# Designing an antibody Fv against a YlxR domain protein

The target was a YlxR domain-containing protein from Bacilli. No experiment stands behind the structures or binding outcomes described here; all are computed predictions.

Target sequence: MKKRKIPMRKSVVSGEMKPKKELVRITRSKEGEVALDPTGKLPGRGAYVDLDPAEVQKAWDKKILDRVLETKLSDEFYQELLDYVTHQKARKELFGDGK

Starting Fv: VH: QVQLVQSGSELKKPGASVRISCKASGYPFLFYSINWVRQAPGQGLEWMGWIDTRTGEPTYAQAFTGRFVFSLDTSVNTAYLQINSLEAGDTAVYYCARSFVGFPLLLYYWGQGTLVTVSS VL: QSALTQPPSASGSPGQSVTISCTGTSSDIGAYNFVSWYQQHPGSAPKLIIYEVSNRRSGVPDRFSGSKSGNTASLTVSGLQAEDEADYYCSSVTTSGQLVFGGGTKLTVL

Modelled complex:
Amino acid sequence: MKKRKIPMRKSVVSGEMKPKKELVRITRSKEGEVALDPTGKLPGRGAYVDLDPAEVQKAWDKKILDRVLETKLSDEFYQELLDYVTHQKARKELFGDGK
Amino acid sequence: QVQLVQSGSELKKPGASVRISCKASGYPFLFYSINWVRQAPGQGLEWMGWIDTRTGEPTYAQAFTGRFVFSLDTSVNTAYLQINSLEAGDTAVYYCARSFVGFPLLLYYWGQGTLVTVSS
Amino acid sequence: QSALTQPPSASGSPGQSVTISCTGTSSDIGAYNFVSWYQQHPGSAPKLIIYEVSNRRSGVPDRFSGSKSGNTASLTVSGLQAEDEADYYCSSVTTSGQLVFGGGTKLTVL
């Protein structure tokens, strides 16, 4: 029986390999625009962060994404990312995993 | 930068209709929902519900399931609130506010508000 | 749908602390940590200052703090300043995914 491989990516914050569904992608376009990429389908250079507010706060405090994406990210962008993962965590608590 | 710009104030008579617009800019419109919040003069905030910008599906709070209609024009990144059969009790400021799709945990970005006055 | 209950007013002198309560039910504040606080100055839209009980938004002074016990959430404003004079609203998300607000508290700085 052929073993299926689950798509895995490394978190730039925790350094852990995790299933893509446990992470959120942030992209930098060719034009240098940074965007949140929940579907993972935007073109450009990507970095993955844990869907965890504590890990995002760590990334913000240490400016990890600025180094990884080789561009300056605004405080407004880091706040948007924190809002997103906060929302996703709360959604999980309210509606449950996968359902 | 993220902005929600609402249409101007309205003065209406009872029984008329009004449509308030909320034009969004500075973010990917289809990633978020638009919430509507009412504030009668000197009163508190009331969540009226929201509209999913990707599907166009509205969700209304129970008190607002009748005369209130949420809609979109995604070609111009605009949400609308229509109030039909206006009553004097509909006099209020109406705000739009952005949240992520799914439920309204965080309302960080707000429009400036639209005053609707209903008087004979 | 149950509203969250806040005192209609609160007051304090500059430099003092004031605590504003927000009481809900086991179906909102008591169920999850989805409590937020909004500050509203006259003529302006509400501003989110605290989310998930105790987290301050970027740019909000650390003299604003939030807490929760059972069905009651609290906003404490320490070291009161004149600009803190505003209306304050709590909110929660219910177990059905609906947003509810408190009735609001007018904070006066004496």

Binder residues carry H: for the heavy chain or L: for the light chain, and target residues have no prefix. Numbering is sequential along each chain.

The starting design lay along the target's helical stretch from Q79 to F95. In CDR-H3, H:F100 rested against D83, Y84 and H87, while H:F103 covered H87, A90, R91, L94 and F95. H:R98 formed a salt bridge with E80, as did L:R57 with D83. Aromatic residues of CDR-L1 met the helix around E93 and L94, and H:F31 reached P38 in a neighbouring target loop.

## Trial 1

Against the target, H:V101L, H:G102N, H:L106Q and L:R57K together made for a far worse predicted binder. In the starting CDR-H3, the backbone of H:V101 hydrogen-bonded to H87, H:G102 grazed F95 and H:L106 leaned on D83. In CDR-L2, L:R57 met Q79 and D83. The variant could not be placed reliably, so the loss could not be traced to any one mutation.

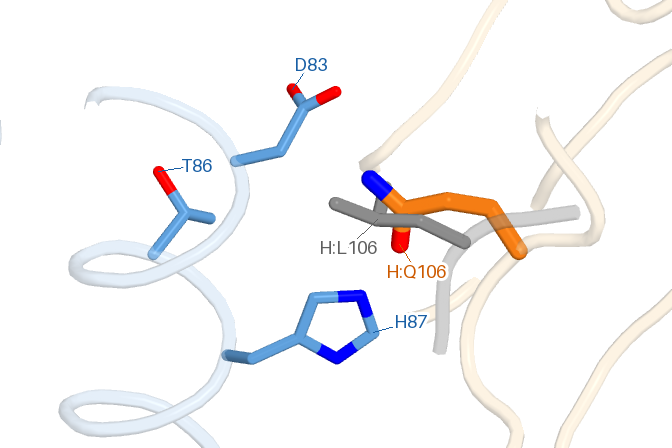
H:L106Q is shown near D83, T86 and H87, with the old side chain gray, the new one orange and target residues blue. In every panel, a dashed line is a polar contact in that particular model; the text counts only contacts that most of the models share.

## Trial 2

With only H:G102N and L:R57K made, binding was still predicted to be much poorer. No dependable pose emerged. Asparagine may have restricted a loop that relied on glycine's flexibility. Lysine kept the positive charge but may not have reproduced arginine's fit against Q79 and D83. The two effects were not separated.

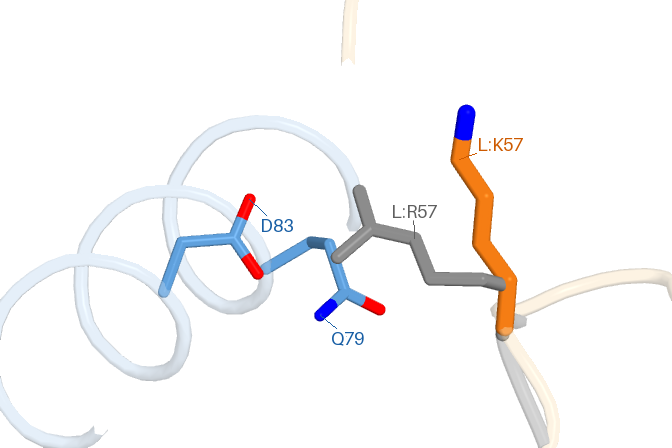
L:R57K is shown with Q79 and D83, the variant overlaid on the earlier design's pose.

## Trial 3

The short version for H:R54D with H:L106E: much worse predicted binding. H:R54 in CDR-H2 had made no consistent contact, whereas H:L106 had lain against D83. In that starting arrangement, a glutamate could have been repelled by the aspartate, although the variant gave no trustworthy pose to confirm it. The starting design was kept.

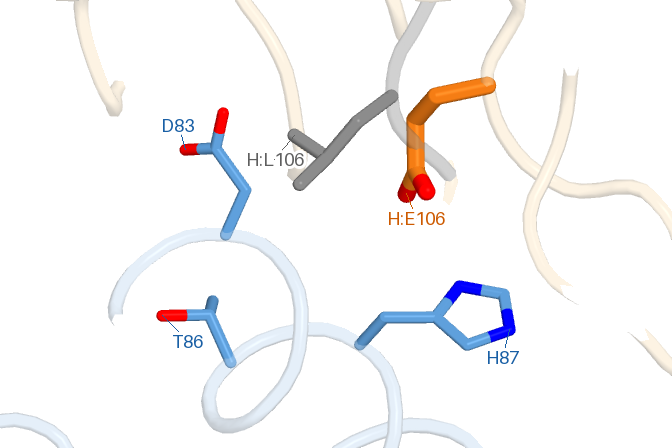
H:L106E is shown beside D83, T86 and H87.

## Trial 4

Engagement of the target by the variant carrying H:F31N, H:R54D, H:V101L and L:E52H was predicted to intensify, and it became the best design so far.

In CDR-H1, H:F31 had simply rested on P38. H:N31 kept that contact and added hydrogen bonds to D37, T39 and the backbone of L36, its small amide suiting a loop rich in polar groups. H:D54 now lay against T39 and formed a salt bridge with K41. H:L101 lost the backbone hydrogen bond to H87 and only brushed T39 and Q88, while L:H52 touched D83 as well as T86.

The pose shifted, bringing H:P28 onto L42 and H:F100 onto L36 and E80. H:F103 left A90, and H:L105 and L:Y51 left T86. The new polar grip on the target loop plausibly drove the gain, but no mutation was tested alone.

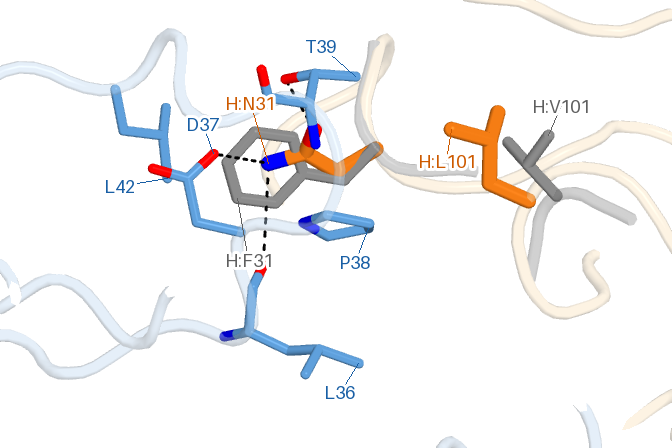
H:F31N and H:V101L are shown with L36, D37, P38, T39 and L42, the old binder overlaid on the new pose.

## Trial 5

Against the target, H:L101V and H:Y108F made for a much worse binder in the prediction. H:L101 had only skimmed T39 and Q88, and valine still skimmed Q88. Further along CDR-H3, phenylalanine lacked the hydroxyl through which H:Y108 had hydrogen-bonded to D83. That was the clearest change, but the contacts alone did not explain so large a drop.

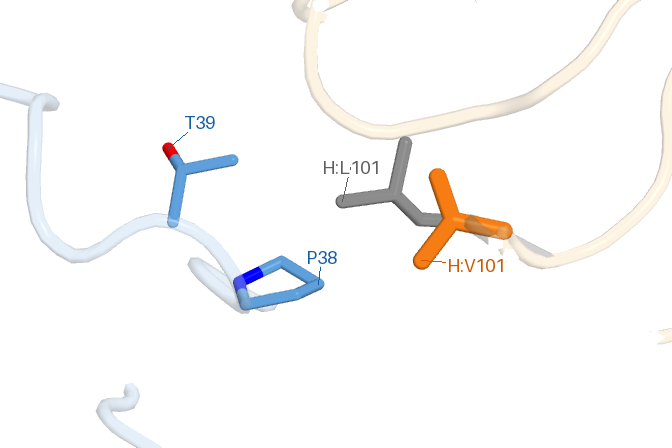
H:L101V is shown near P38 and T39.

## Trial 6

With H:N31D and H:L105F introduced, binding was expected to be far poorer. The variant had no reliable placement. Aspartate matches asparagine in size, but its side chain cannot donate hydrogen bonds and would bring a negative charge close to D37. In CDR-H3, phenylalanine might also have been too bulky where H:L105 had met H87.

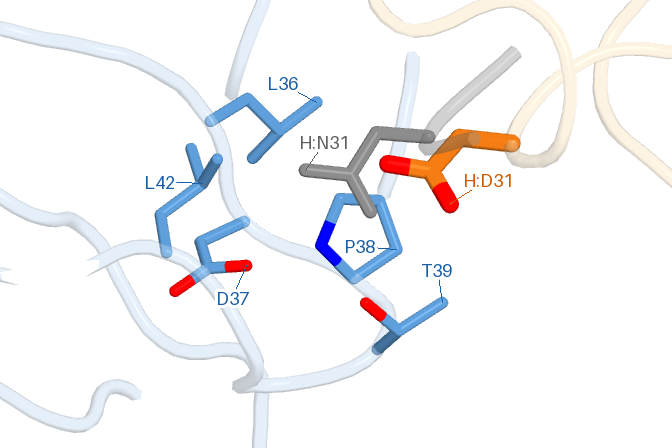
H:N31D is shown with L36, D37, P38, T39 and L42.

## Trial 7

The short version for H:N31F, H:L101V and L:G97A: far worse computed binding. Restoring phenylalanine removed the amide that had bonded to L36, D37 and T39, a plausible cost. H:L101 had made only glancing contacts, as had L:G97 of CDR-L3 with F95. However, H:L101V had also been part of the loss in trial 5, and no clear pose emerged to distinguish the causes.

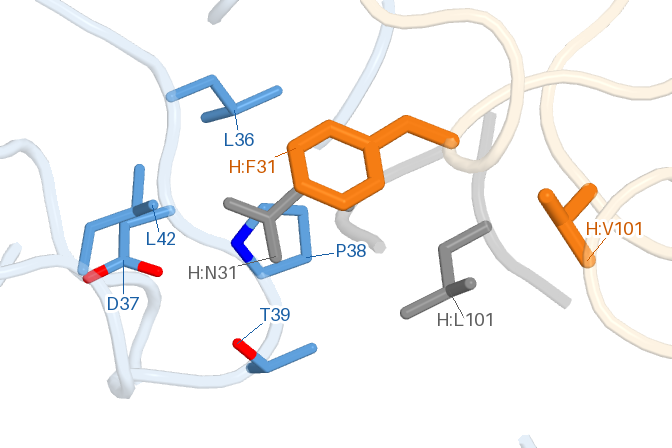
H:N31F and H:L101V are shown with L36, D37, P38, T39 and L42.

## Trial 8

Engagement of the target by the L:H52E and L:N55K variant was computed to strengthen, and both CDR-L2 mutations were carried forward.

L:H52 had rested on D83 and T86, whereas the restored glutamate sat near the like charge of D83, normally a liability. L:N55 had lacked a lasting contact, and L:K55 just reached Q79, L82 and D83. L:F34 also gained contact with T86. The lysine may have offset the local negative charge, though such light contacts explained the improvement only in part.

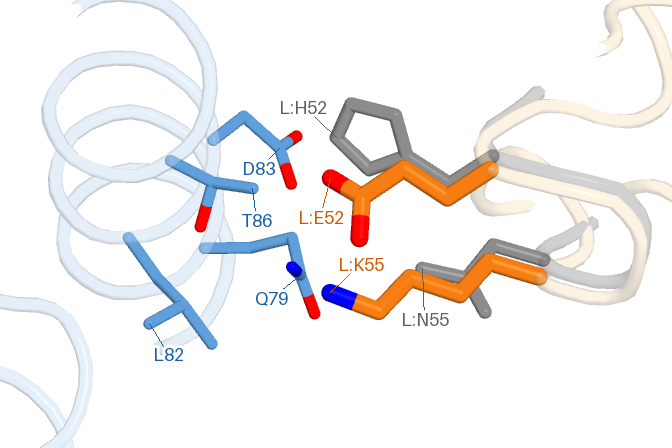
L:H52E and L:N55K are shown near Q79, L82, D83 and T86.

## Trial 9

Against the target, H:N31Y, L:F34T and L:E52S made for a far weaker predicted binder. No pose could be assigned with confidence. Tyrosine was probably too large to reproduce the bonding of H:N31 to D37 and T39, and threonine removed the CDR-L1 ring that had covered T86 and A90. Any relief from replacing the L:E52 charge near D83 was evidently outweighed.

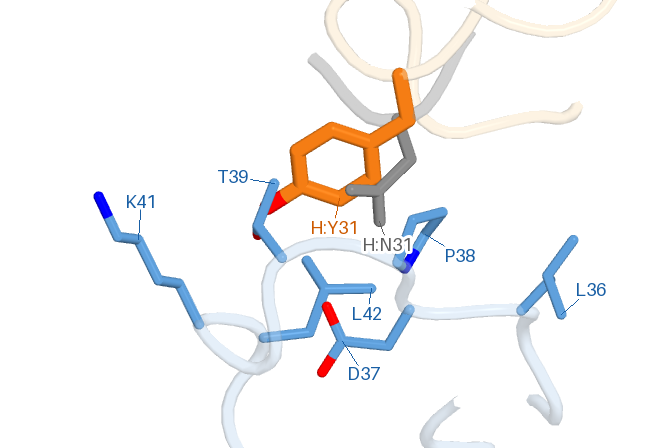
H:N31Y is shown with L36, D37, P38, T39, K41 and L42.

## Trial 10

If H:N31G, H:G102D, H:F103K and H:Y108N were made together, binding was predicted to be much poorer. All four sites had been engaged: H:N31 with the target loop, the H:G102 backbone with R91, H:F103 with H87, R91, L94 and F95, and H:Y108 with D83. The variant's placement was uncertain. Losing the amide and putting a charged lysine on a partly hydrophobic patch beside R91 could both have contributed.

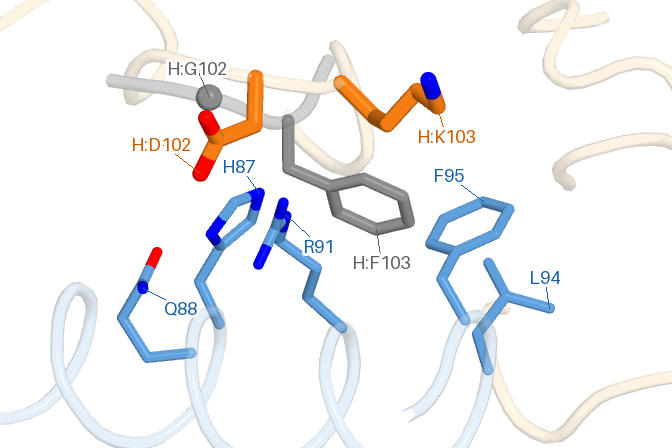
H:F103K and H:G102D are shown with H87, Q88, R91, L94 and F95.

## Trial 11

The short version for H:F100I, H:F103H, L:V93M and L:T95W: binding was predicted to be much weaker. H:F100 had bridged L36 and the helix face from E80 to H87, a span that the smaller, branched isoleucine might not fill. Histidine offered L94 and F95 a more polar ring than H:F103 had. The CDR-L3 mutations added bulk at sites that had only grazed L94. Without a dependable pose, these explanations remained tentative.

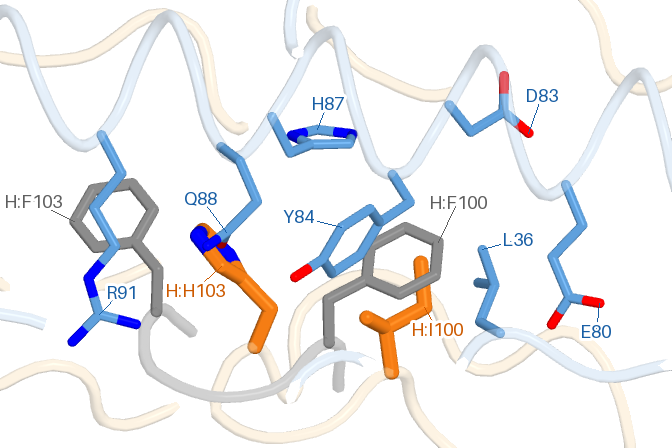
H:F103H and H:F100I are shown with L36, E80, D83, Y84, H87, Q88 and R91.

## Trial 12

Engagement of the target by the variant with H:L105N, L:F34Y, L:Y51H and L:T95M was predicted to wane sharply. L:Y34 gained hydrogen bonds to E93 and the backbone of A90. However, framework residue L:Y51 had bonded to Q79 and D83, and the shorter histidine scarcely reached D83. H:N105 loosened the contact with H87, while L:M95 stayed marginal at L94.

Elsewhere, H:N31 lost part of its hold on D37 and T39, and H:L101 traded contact with P38 for a backbone bond to H87. The new bonds apparently did not repay the losses around D83 and the target loop.

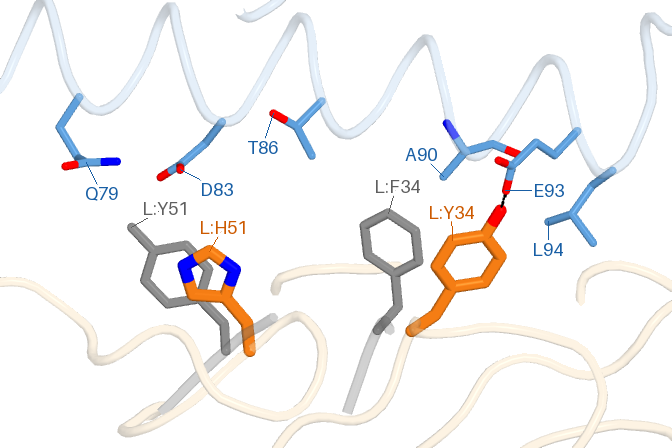
L:F34Y and L:Y51H are shown with Q79, D83, T86, A90, E93 and L94.

## Trial 13

Against the target, H:F103Y, L:F34Q, L:K55Y and L:T95Y made for a far worse modelled binder. It found no convincing pose. The mutations added a hydroxyl to the ring facing L94 and F95, removed the ring on T86 and A90, took a positive charge from near D83 and enlarged a peripheral residue by L94. Any of these might have mattered.

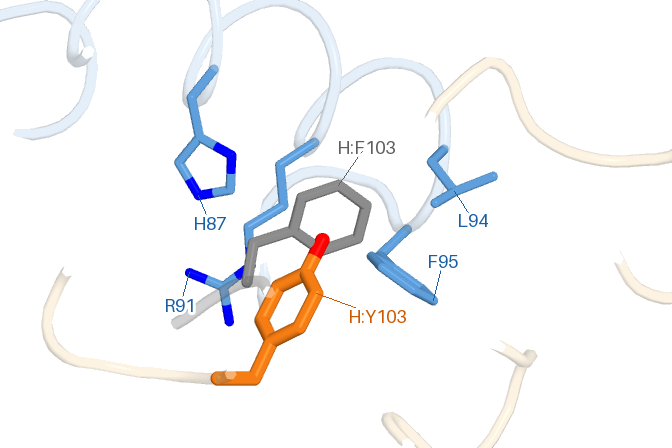
H:F103Y is shown beside H87, R91, L94 and F95.

## Trial 14

With H:N31S, H:Y108S, L:Y32Q and L:Y51H in place, binding was expected to be poorer. H:S31 made no steady contact, suggesting that serine could not stand in for the longer amide. H:S108 and L:H51 lost the tyrosines' hydrogen bonds to D83, and L:Q32 only brushed L94, where a ring had rested.

The pose moved, restoring some starting contacts between CDR-H3 and the helix while separating H:P28 from L42 and H:D54 from T39 and K41. Release of the target loop probably contributed to the decline. The trial 8 variant remained the best design so far.

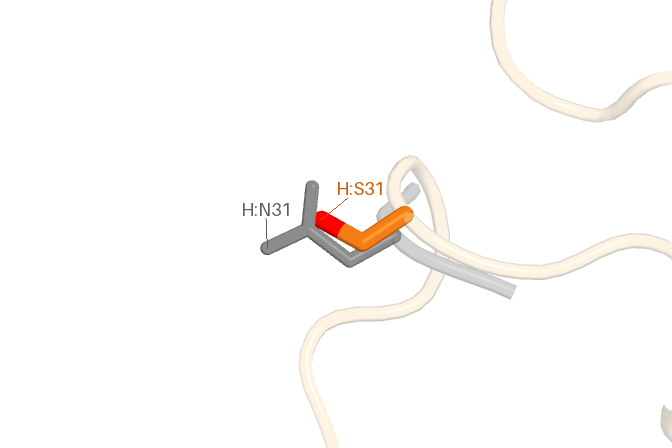
H:N31S is shown with the old binder overlaid on the new pose and no target residue close enough to draw.

## Trial 15

The short version for H:D54E, H:F100K and L:T94F: far worse predicted binding. Lysine replaced the ring seated among L36, Y84 and H87, and nearby E80 and D83 apparently offered too little compensation. The longer H:E54 might also have fitted T39 and K41 less well, while L:T94 had barely reached L94. No reliable pose was available to test these readings.

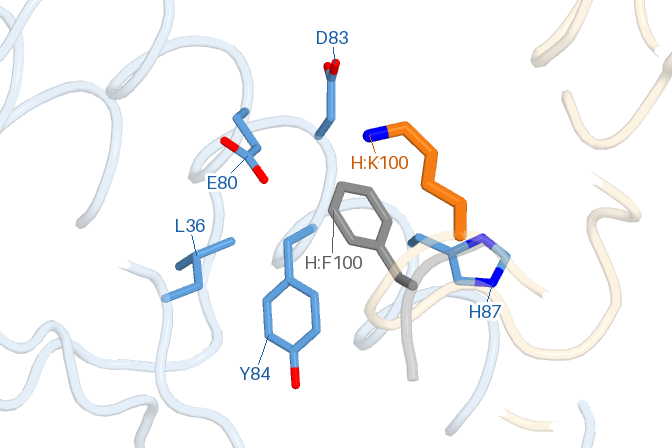
H:F100K is shown with L36, E80, D83, Y84 and H87.

## Trial 16

Engagement of the target by the H:L30I, H:L106E and L:V93I variant was expected to intensify, and all three mutations were kept. In CDR-H1, H:L30 had skimmed T39, whereas H:I30 settled against K41, possibly firming the hold on the loop. L:I93 grazed L94 as valine had.

Neither H:L106 nor H:E106 made steady contact in this pose, which may explain why a mutation from the unsuccessful trial 3 was now tolerated. H:F103 lost its packing against H87 and L94, and H:Y108 lost its bond to D83, so the contacts did not fully account for the gain.

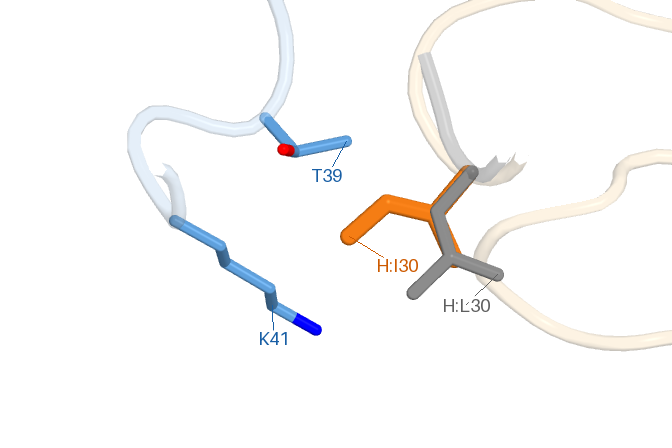
H:L30I is shown near T39 and K41.

## The final design

The trial 16 variant was the best overall, with far better predicted binding than the start and a confidently modelled interface. It carried H:L30I, H:F31N, H:R54D, H:V101L, H:L106E, L:N55K and L:V93I.

Final Fv: VH: QVQLVQSGSELKKPGASVRISCKASGYPFINYSINWVRQAPGQGLEWMGWIDTDTGEPTYAQAFTGRFVFSLDTSVNTAYLQINSLEAGDTAVYYCARSFLGFPLELYYWGQGTLVTVSS VL: QSALTQPPSASGSPGQSVTISCTGTSSDIGAYNFVSWYQQHPGSAPKLIIYEVSKRRSGVPDRFSGSKSGNTASLTVSGLQAEDEADYYCSSITTSGQLVFGGGTKLTVL

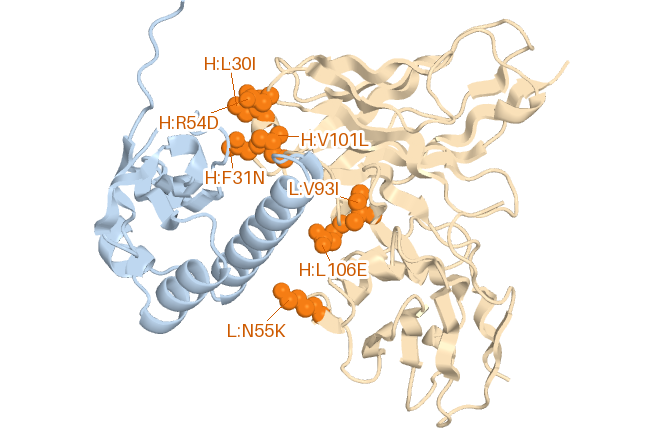
The whole final complex is shown with the target pale blue, the binder pale orange and side chains that differ from the start as orange spheres.

## What this target wants from a binder

The predictions favored a binder that held both the D37–L42 loop and the helix. At the loop, they favored an amide at H:N31 for D37 and T39, a short acid at H:D54 for K41, and nonpolar support from H:P28, H:I30 and H:L101.

Along the helix, they favored aromatic rings: H:F100 between L36 and H87, H:F103 against R91 and F95, L:F34 on T86 and A90, and L:Y32 on L94. The target's acids were met by positive charges and tyrosine hydroxyls, E80 by H:R98 and H:Y32, and D83 by L:K55 and L:Y51.

The predictions disfavored variants that replaced H:N31, even with aspartate or serine, or that altered H:F100, H:G102, H:F103, H:Y108, L:F34 or L:Y51. An acid at H:106 appeared acceptable only once that position no longer lay against D83. Because every trial combined mutations, these preferences were better supported as a set than individually.